Minibinder design against a DUF2116 family Zn-ribbon protein

Target, a DUF2116 family Zn-ribbon domain-containing protein from Chitinophagaceae: MDMVNGNRYCRTCNKLLRGRTDKKYCDDQCRNSFNNQLRAERNTPVRNINNWLLKNRRILEQVFIQTKEVSVISRSRLEQMGFRFKYHTHSFTNKKGNTYYYCYEYGYLLLENNCCLIVKSRELEGTAGIL

Starting binder, 71 residues: QNRMEKEIKELYKNSPEFRKFYKKVRKQVYKIFSGKSSERIDYLVQEILIAIFEMYEDGDPELAEQIMFNQ

Predicted complex (target, then binder):
């Protein structure tokens, strides 16, 4: 409700509105700007989670590419790189009860002694490169 | 798992290729966990190799092979 002292004001630029009582914006440009801002605010939590997923993916990729024989790293080192164990896209638990956590095509398995084995799934390789 | 531990020990005994791979993995683990005893390092290497063999058993042999031989 954009009424002050019986006057109505544009939701975007706060200029005084004249004409129809149901008018909410000066013009289409103001209406579009307001709706774009509202959409951006609604998407903030999604964007934040996606940013952490992308950062995690990059960290796992860095470890995977730089490792010669097996992609092994300590939990502490991953944390130092900024890795957030809370954020993953999916997980897979094998028949032995071991759970692999993935950020798109890169994942990890936590072993004993805070040792992490980094893995890559070939099924998602092309898709995750867009994000 | 005692069965896979025995299999790894037999492979180490009988396969020069596996011994070479084991020693390379051990070198990596030692650099990462250099404060650990030799026994602890070998335990970690075994744990890694068991995880790789379990991936192979679960029907993802390409991933396991990529990890072990295609670096």
């Amino acid at each position: 409700m954009d009424m002050v002292n019986g006057n109505r004001y544009c939701r975007t630029c706060n200029k005084l509105l004249r004409g129809r009582t149901d008018k909410k914006y000066c013009d289409d440009q103001c209406r579009n700007s307001f709706n774009n801002q509202l959409r951006a605010e609604r998407n903030t939590p999604v964007r934040n989670i996606n940013n952490w997923l992308l950062k995690n993916r990059r960290i796992l990729e860095q470890v995977f590419i730089q490792t010669k024989e097996v992609s092994v790293i300590s939990r502490s080192r991953l944390e130092q790189m900024g890795f957030r164990f809370k954020y993953h896209t999916h997980s897979f638990t094998n028949k032995k009860g071991n759970t692999y956590y993935y950020c798109y095509e890169y994942g990890y398995l936590l072993l004993e002694n805070n040792c992490c084995l980094i893995v890559k799934s070939r099924e998602l390789e092309g898709t995750a490169g867009i994000l | 798992q005692n069965r896979m531990e025995k299999e790894i020990k037999e492979l180490y005994k009988n396969s020069p290729e596996f011994r070479k791979f084991y020693k390379k993995v051990r070198k990596q683990v030692y650099k990462i966990f250099s404060g650990k005893s030799s026994e602890r390092i070998d335990y970690l290497v075994q744990e890694i190799l068991i995880a790789i063999f379990e991936m192979y058993e679960d029907g993802d042999p390409e991933l396991a092979e990529q990890i072990m031989f295609n670096q």

The site is mostly strands and their adjoining loops. Binder helices 2, 3 and 4 cover a hydrophobic surface that includes target V70, V72, Y100, C115 and V119, bordered by the charged E69, K96 and E112. All structures and binding effects here are computed, not measured. Edits always name binder residues. Each variant is made from the best design so far, called the reference, and compared with it.

1. K9->V and I52->V. K9 in helix 1 has no lasting target contact, and I52 in helix 3 grazes target V70 and L117. The edits make no appreciable difference to predicted complex formation, and neither is kept. Neither valine holds a contact, so the light touch of I52 appears dispensable.

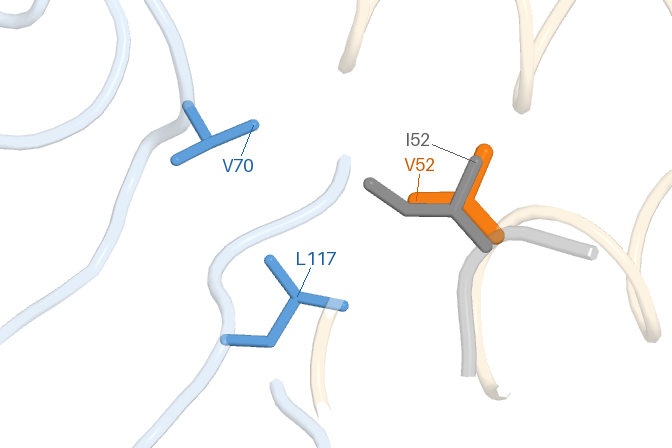
I52->V beside target V70 and L117, with the old side chain in gray, the new one in orange and target residues in blue. Here and below, any dashes link polar atoms that lie close in one sampled model; the text goes by what most predictions agree on, which may be fewer bonds.

2. V25->A. V25 in helix 2 rests against target V70. Following the edit, the binder is predicted to bind much more weakly, and the reference stands. The variant cannot be placed reliably on the target. Lost hydrophobic packing may be the cause, at least in this sequence background.

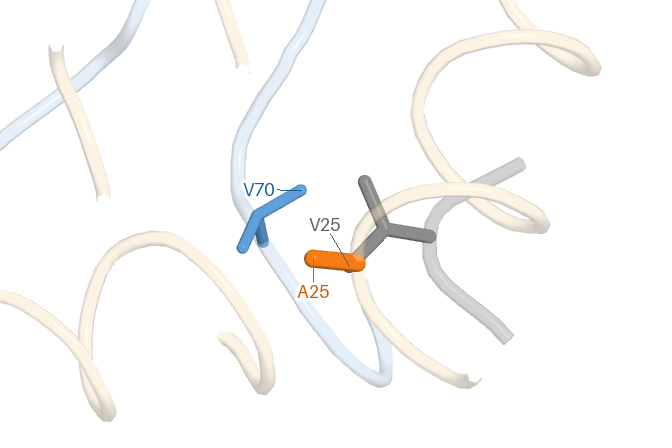
V25->A near target V70, with the variant laid onto the reference pose.

3. E39->R. E39 in helix 3 has no regular partner on the target. Predicted affinity stands about level with that of the reference, which stays. The arginine finds no partner either, probably explaining why the charge reversal matters little.

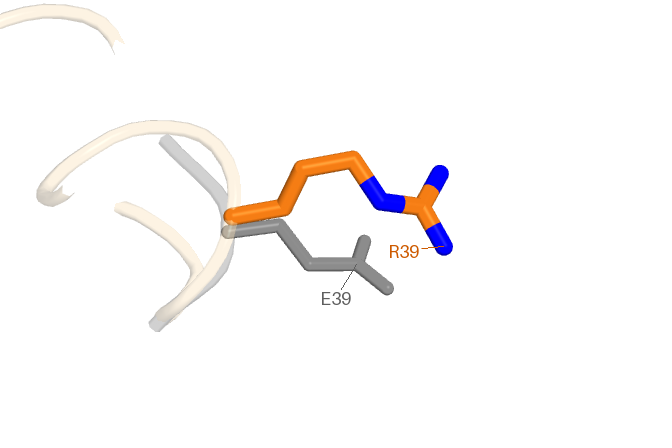
E39->R, with no target residue close enough to draw.

4. F21->M and R40->K. F21 in helix 2 brushes target E69 and V70, while R40 in helix 3 hydrogen-bonds to target N113. Set against the reference, the variant is indistinguishable in modelled binding and is not kept. M21 loses contact and K40 only skims target N113, suggesting that the hydrogen bond contributes little.

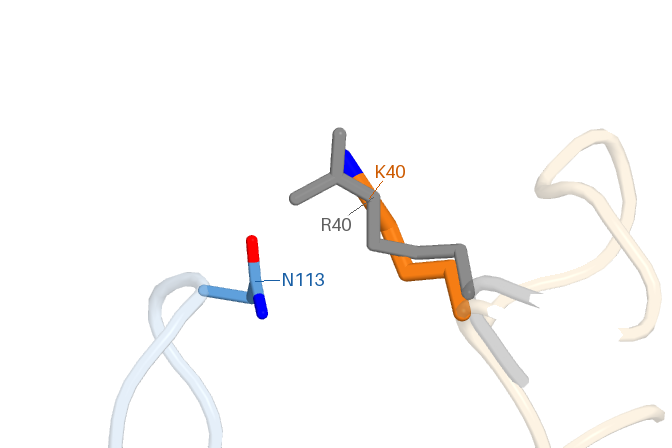
R40->K beside target N113.

5. V25->F and I48->L. V25 meets target V70, and I48 in helix 3 sits against target V72 and C115. The predicted consequence is a large loss of binding, and both edits are dropped. No dependable pose emerges. A bulky ring or a differently branched side chain could disturb the fit, but the two effects cannot be separated.

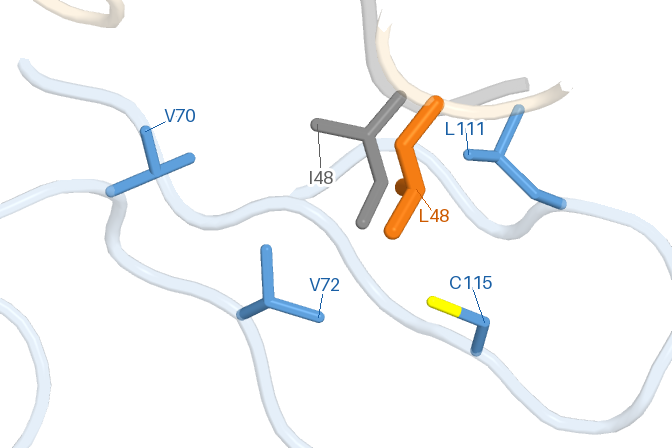
I48->L among target V70, V72, L111 and C115.

6. Q71->E. The binder's C-terminal residue lightly touches target K68. Following the edit, the binder is expected to bind about as strongly as before, so the reference is unchanged. The glutamate could in principle pair with that lysine, but makes no persistent contact.

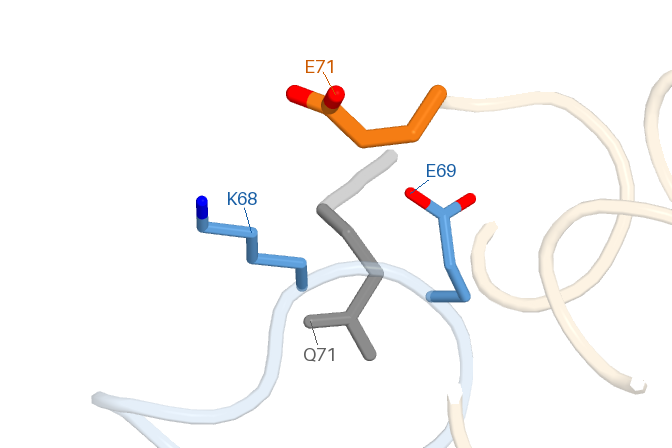
Q71->E near target K68 and E69, with the old binder laid onto the new pose.

7. E47->P. E47 in helix 3 lies against target E112 and hydrogen-bonds to its backbone, bringing like charges together. Computed affinity is roughly level with the reference, and the edit is not kept. Proline contacts target E112 and N113, while R40 and Y43 lose their hydrogen bonds and the L44 backbone gains one to target N113. Relief of repulsion may offset the usual cost of proline in a helix.

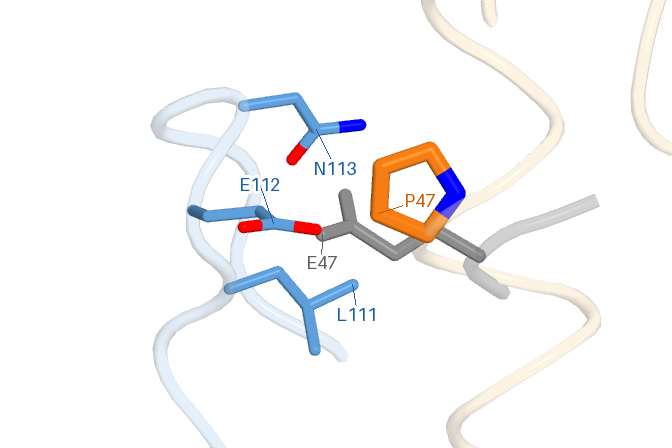
E47->P beside target L111, E112 and N113.

8. Q1->K and V25->E. The N-terminal Q1 grazes target K96, and V25 leans on target V70. Against the reference, predicted binding is inferior, and the variant is discarded. Its placement is uncertain. A carboxylate on a hydrophobic surface is a plausible cause, though a lysine near target K96 could contribute.

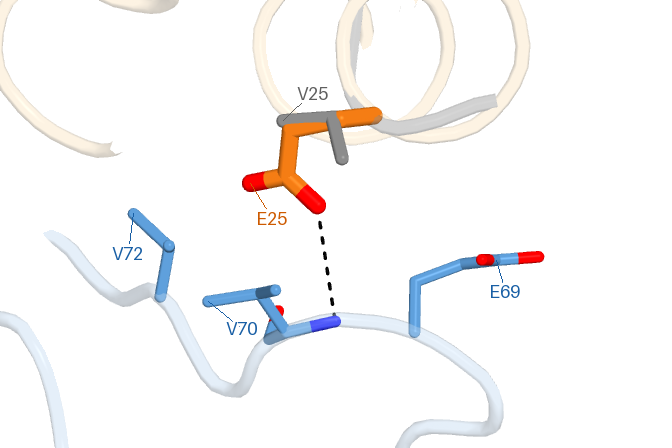
V25->E near target E69, V70 and V72.

9. A51->V and E57->D, both in helix 3. A51 lies just within reach of target Y100, L109, L111 and L117, and E57 forms a salt bridge with target K96. The computed result for complex formation is a loss, so neither edit is kept. Without a reliable pose the cause remains open: valine may crowd a tight space, or the shorter aspartate may miss the lysine.

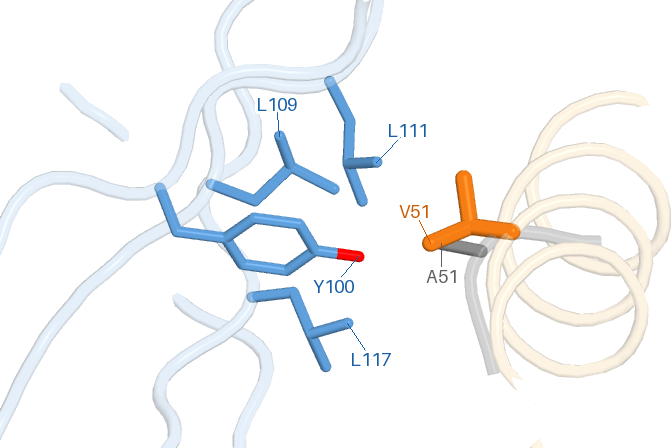
A51->V among target Y100, L109, L111 and L117.

10. Q66->S. Q66 in helix 4 makes only glancing contact with target F64. Following the edit, the binder is predicted to bind more strongly and becomes the reference. Serine nestles against target F64 and K120 and hydrogen-bonds to the K120 backbone. Binder I67 also gains a backbone-to-backbone hydrogen bond with target S71. The shorter side chain probably lets helix 4 settle closer.

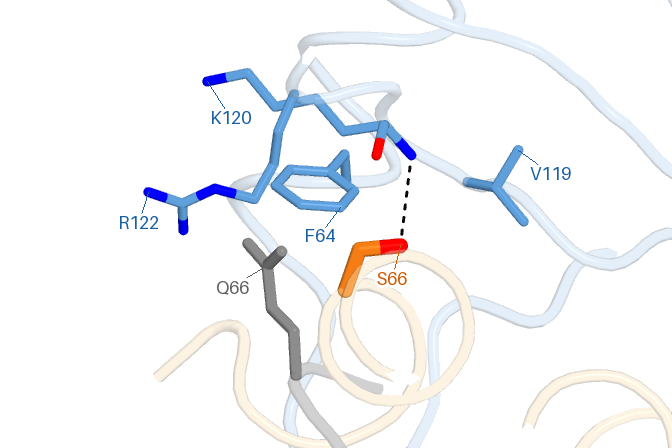
Q66->S beside target F64, V119, K120 and R122.

11. V25->A and E47->Q. In the new reference, V25 still rests on target V70, while E47 only brushes target L111. Predicted affinity stands far above that of the reference, and both edits are carried forward. A25 keeps contact with target V70, now joined by F21 and Q28, although Q28 loses its hydrogen bonds to the target backbone. K24 gains a salt bridge with target E69, and Q47 just reaches target E112. Removing a negative charge there may help. Since V25->A alone fares badly in variant 2, its effect seems to depend on Q47, S66 or both.

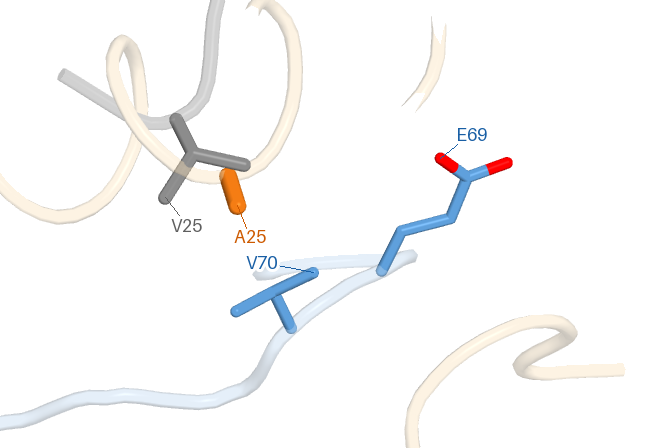
V25->A beside target E69 and V70.

12. D58->Y. D58 in helix 3 skims target N94 and K95. The consequence for modelled binding is a large loss, and D58 stays. Tyrosine lies against target N94, K95 and K96, but A25 and I48 lose their packing with target V70, and the K24 salt bridge breaks. The ring may lever the binder away from more valuable contacts.

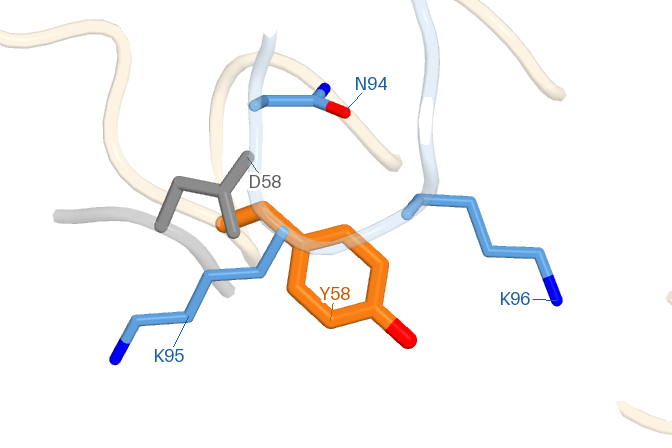
D58->Y beside target N94, K95 and K96.

13. Y43->E. Y43 in helix 3 lies along target E112 and hydrogen-bonds to it. Following the edit, the binder is expected to bind more weakly, and the reference stands. The new glutamate sits close to target E112, making repulsion the likely reason. The K24 salt bridge is also lost.

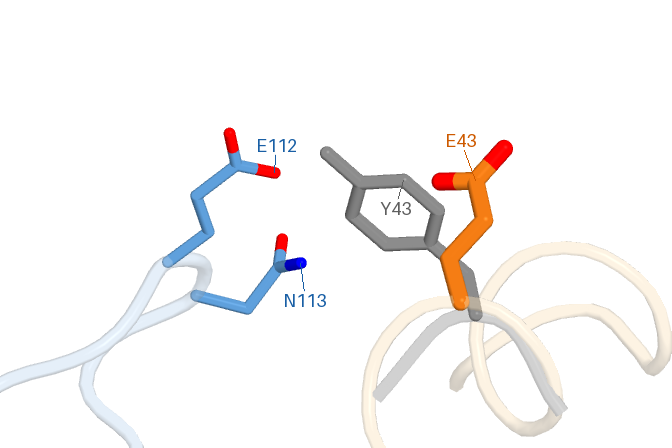
Y43->E near target E112 and N113.

14. F33->Y. F33, in the loop after helix 2, covers target C115. Predicted affinity is about level with the reference, so F33 stays. Tyrosine keeps that contact and adds hydrogen bonds to the backbone of target N113, N114 and C115. These may only repay the cost of taking the hydroxyl out of water.

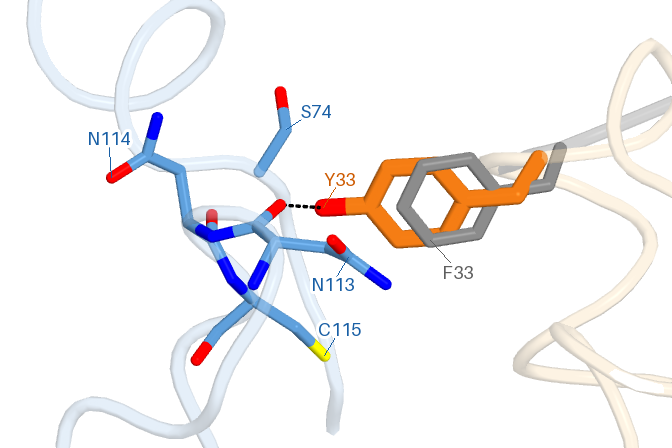
F33->Y beside target S74, N113, N114 and C115.

15. N70->G. N70, in the binder's tail, sits against target F64 and K68 and hydrogen-bonds to their backbones. Set against the reference, the variant is superior in computed binding and replaces it. Glycine only brushes target F64, K68 and E69, while Q28 regains a hydrogen bond to the target E69 backbone and I32 reaches target S74. The local contacts do not explain the gain; a more flexible tail may let the helices seat better.

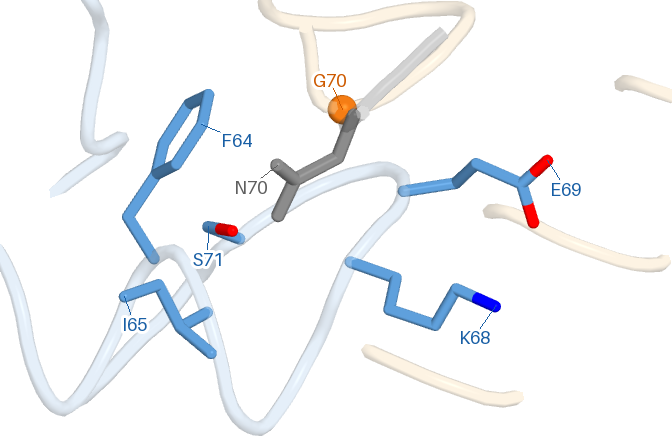
N70->G near target F64, I65, K68, E69 and S71.

16. I32->V and Y43->R. I32 in helix 2 lies across target V72, I73 and S74, and Y43 rests on target E112. The predicted effect on complex formation is a gain, and both edits are carried forward. Valine keeps the same partners, arginine forms a salt bridge with target E112, and Q47 gains hydrogen bonds to that glutamate. Charge pairing is a plausible reason, but neither edit is tested alone.

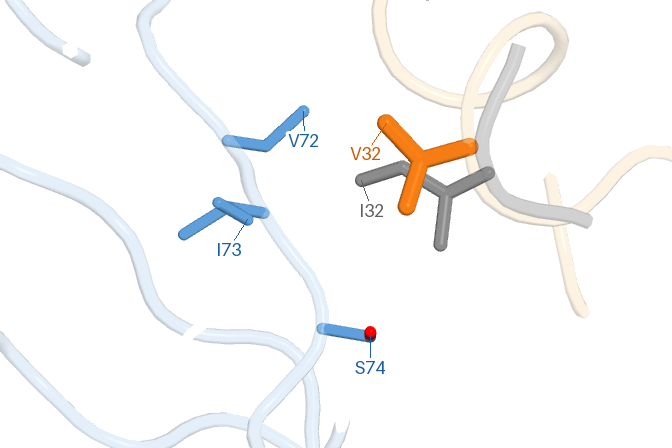
I32->V beside target V72, I73 and S74.

17. F21->T and F33->Y. F21 now presses on target V70, and F33 on target S74 and C115. Following the edits, the binder is predicted to bind more weakly, and neither is kept. T21 loses contact, while Y33 shifts to target N113 and hydrogen-bonds to it. Variant 14 tolerates F33->Y, which tentatively points to F21->T. Position 21 may matter more now than in variant 4, where its contact is marginal from the outset.

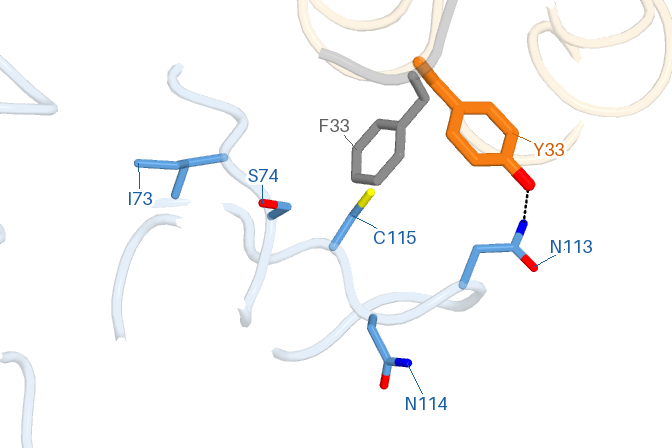
F33->Y among target I73, S74, N113, N114 and C115.

18. R43->G and F69->L. R43 pairs with target E112, and F69 in helix 4 grazes target E69. Modelled affinity stands about level with the reference, which is retained. Glycine gives up the salt bridge, L69 remains peripheral, and I67 gains packing with target V70. Either the bridge is worth little or its loss is compensated.

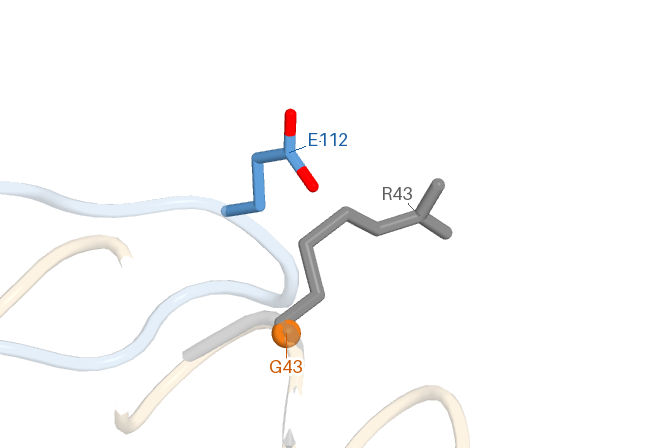
R43->G near target E112.

19. L63->I. L63 in helix 4 contacts target V119 and S121. Compared with the reference, predicted binding is essentially indistinguishable, and L63 stays. Isoleucine meets target F92, Y100 and V119, suggesting that this hydrophobic patch accepts either shape.

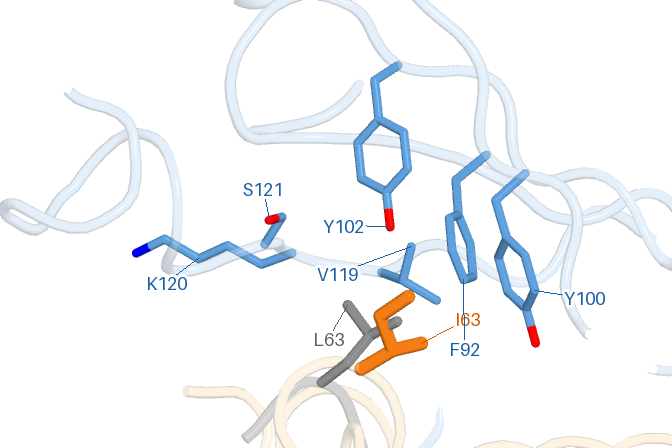
L63->I among target F92, Y100, Y102, V119, K120 and S121.

The best design overall is variant 16, which carries V25->A, I32->V, Y43->R, E47->Q, Q66->S and N70->G. It is predicted to bind far better than the starting binder, and its interface is modelled with confidence.

Final sequence: QNRMEKEIKELYKNSPEFRKFYKKARKQVYKVFSGKSSERIDRLVQQILIAIFEMYEDGDPELAESIMFGQ

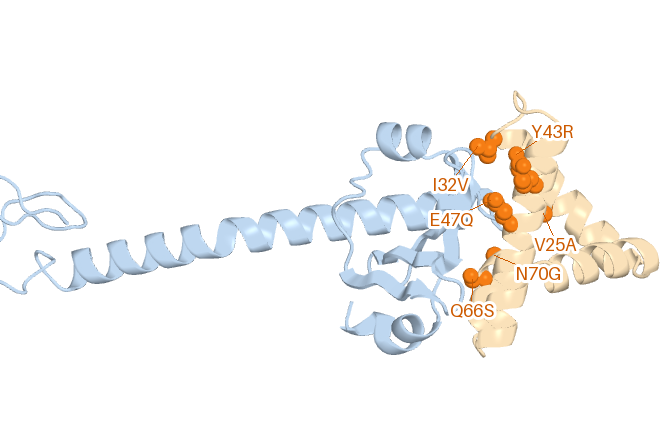
The final complex, with the target in pale blue, the binder in pale orange and side chains that differ from the start as orange spheres.

The predictions favor a binder that covers this target's strands with closely fitting hydrophobic side chains. Binder F21, A25 and I48 gather around target V70, V32 and F33 cover target V72, S74 and C115, and M55, L63 and I67 meet target Y100, L117 and V119. Alanine at 25 is favored only in the company of Q47 and S66. Toward the binder's C-terminus, small residues do well: serine at 66, which bonds to the target backbone, and glycine at 70.

At the polar edge, the favored design pairs K24 with target E69 and faces target E112 with a neutral residue at 47 and a non-acidic one at 43. The predictions argue against glutamate at 43 and a bulky ring at 58. Phenylalanine or glutamate at 25, valine at 51 and threonine at 21 are also suspect, though each is seen only alongside another edit. Extra contacts alone do not reliably improve predicted binding, especially when they come at the expense of the packing around target V70.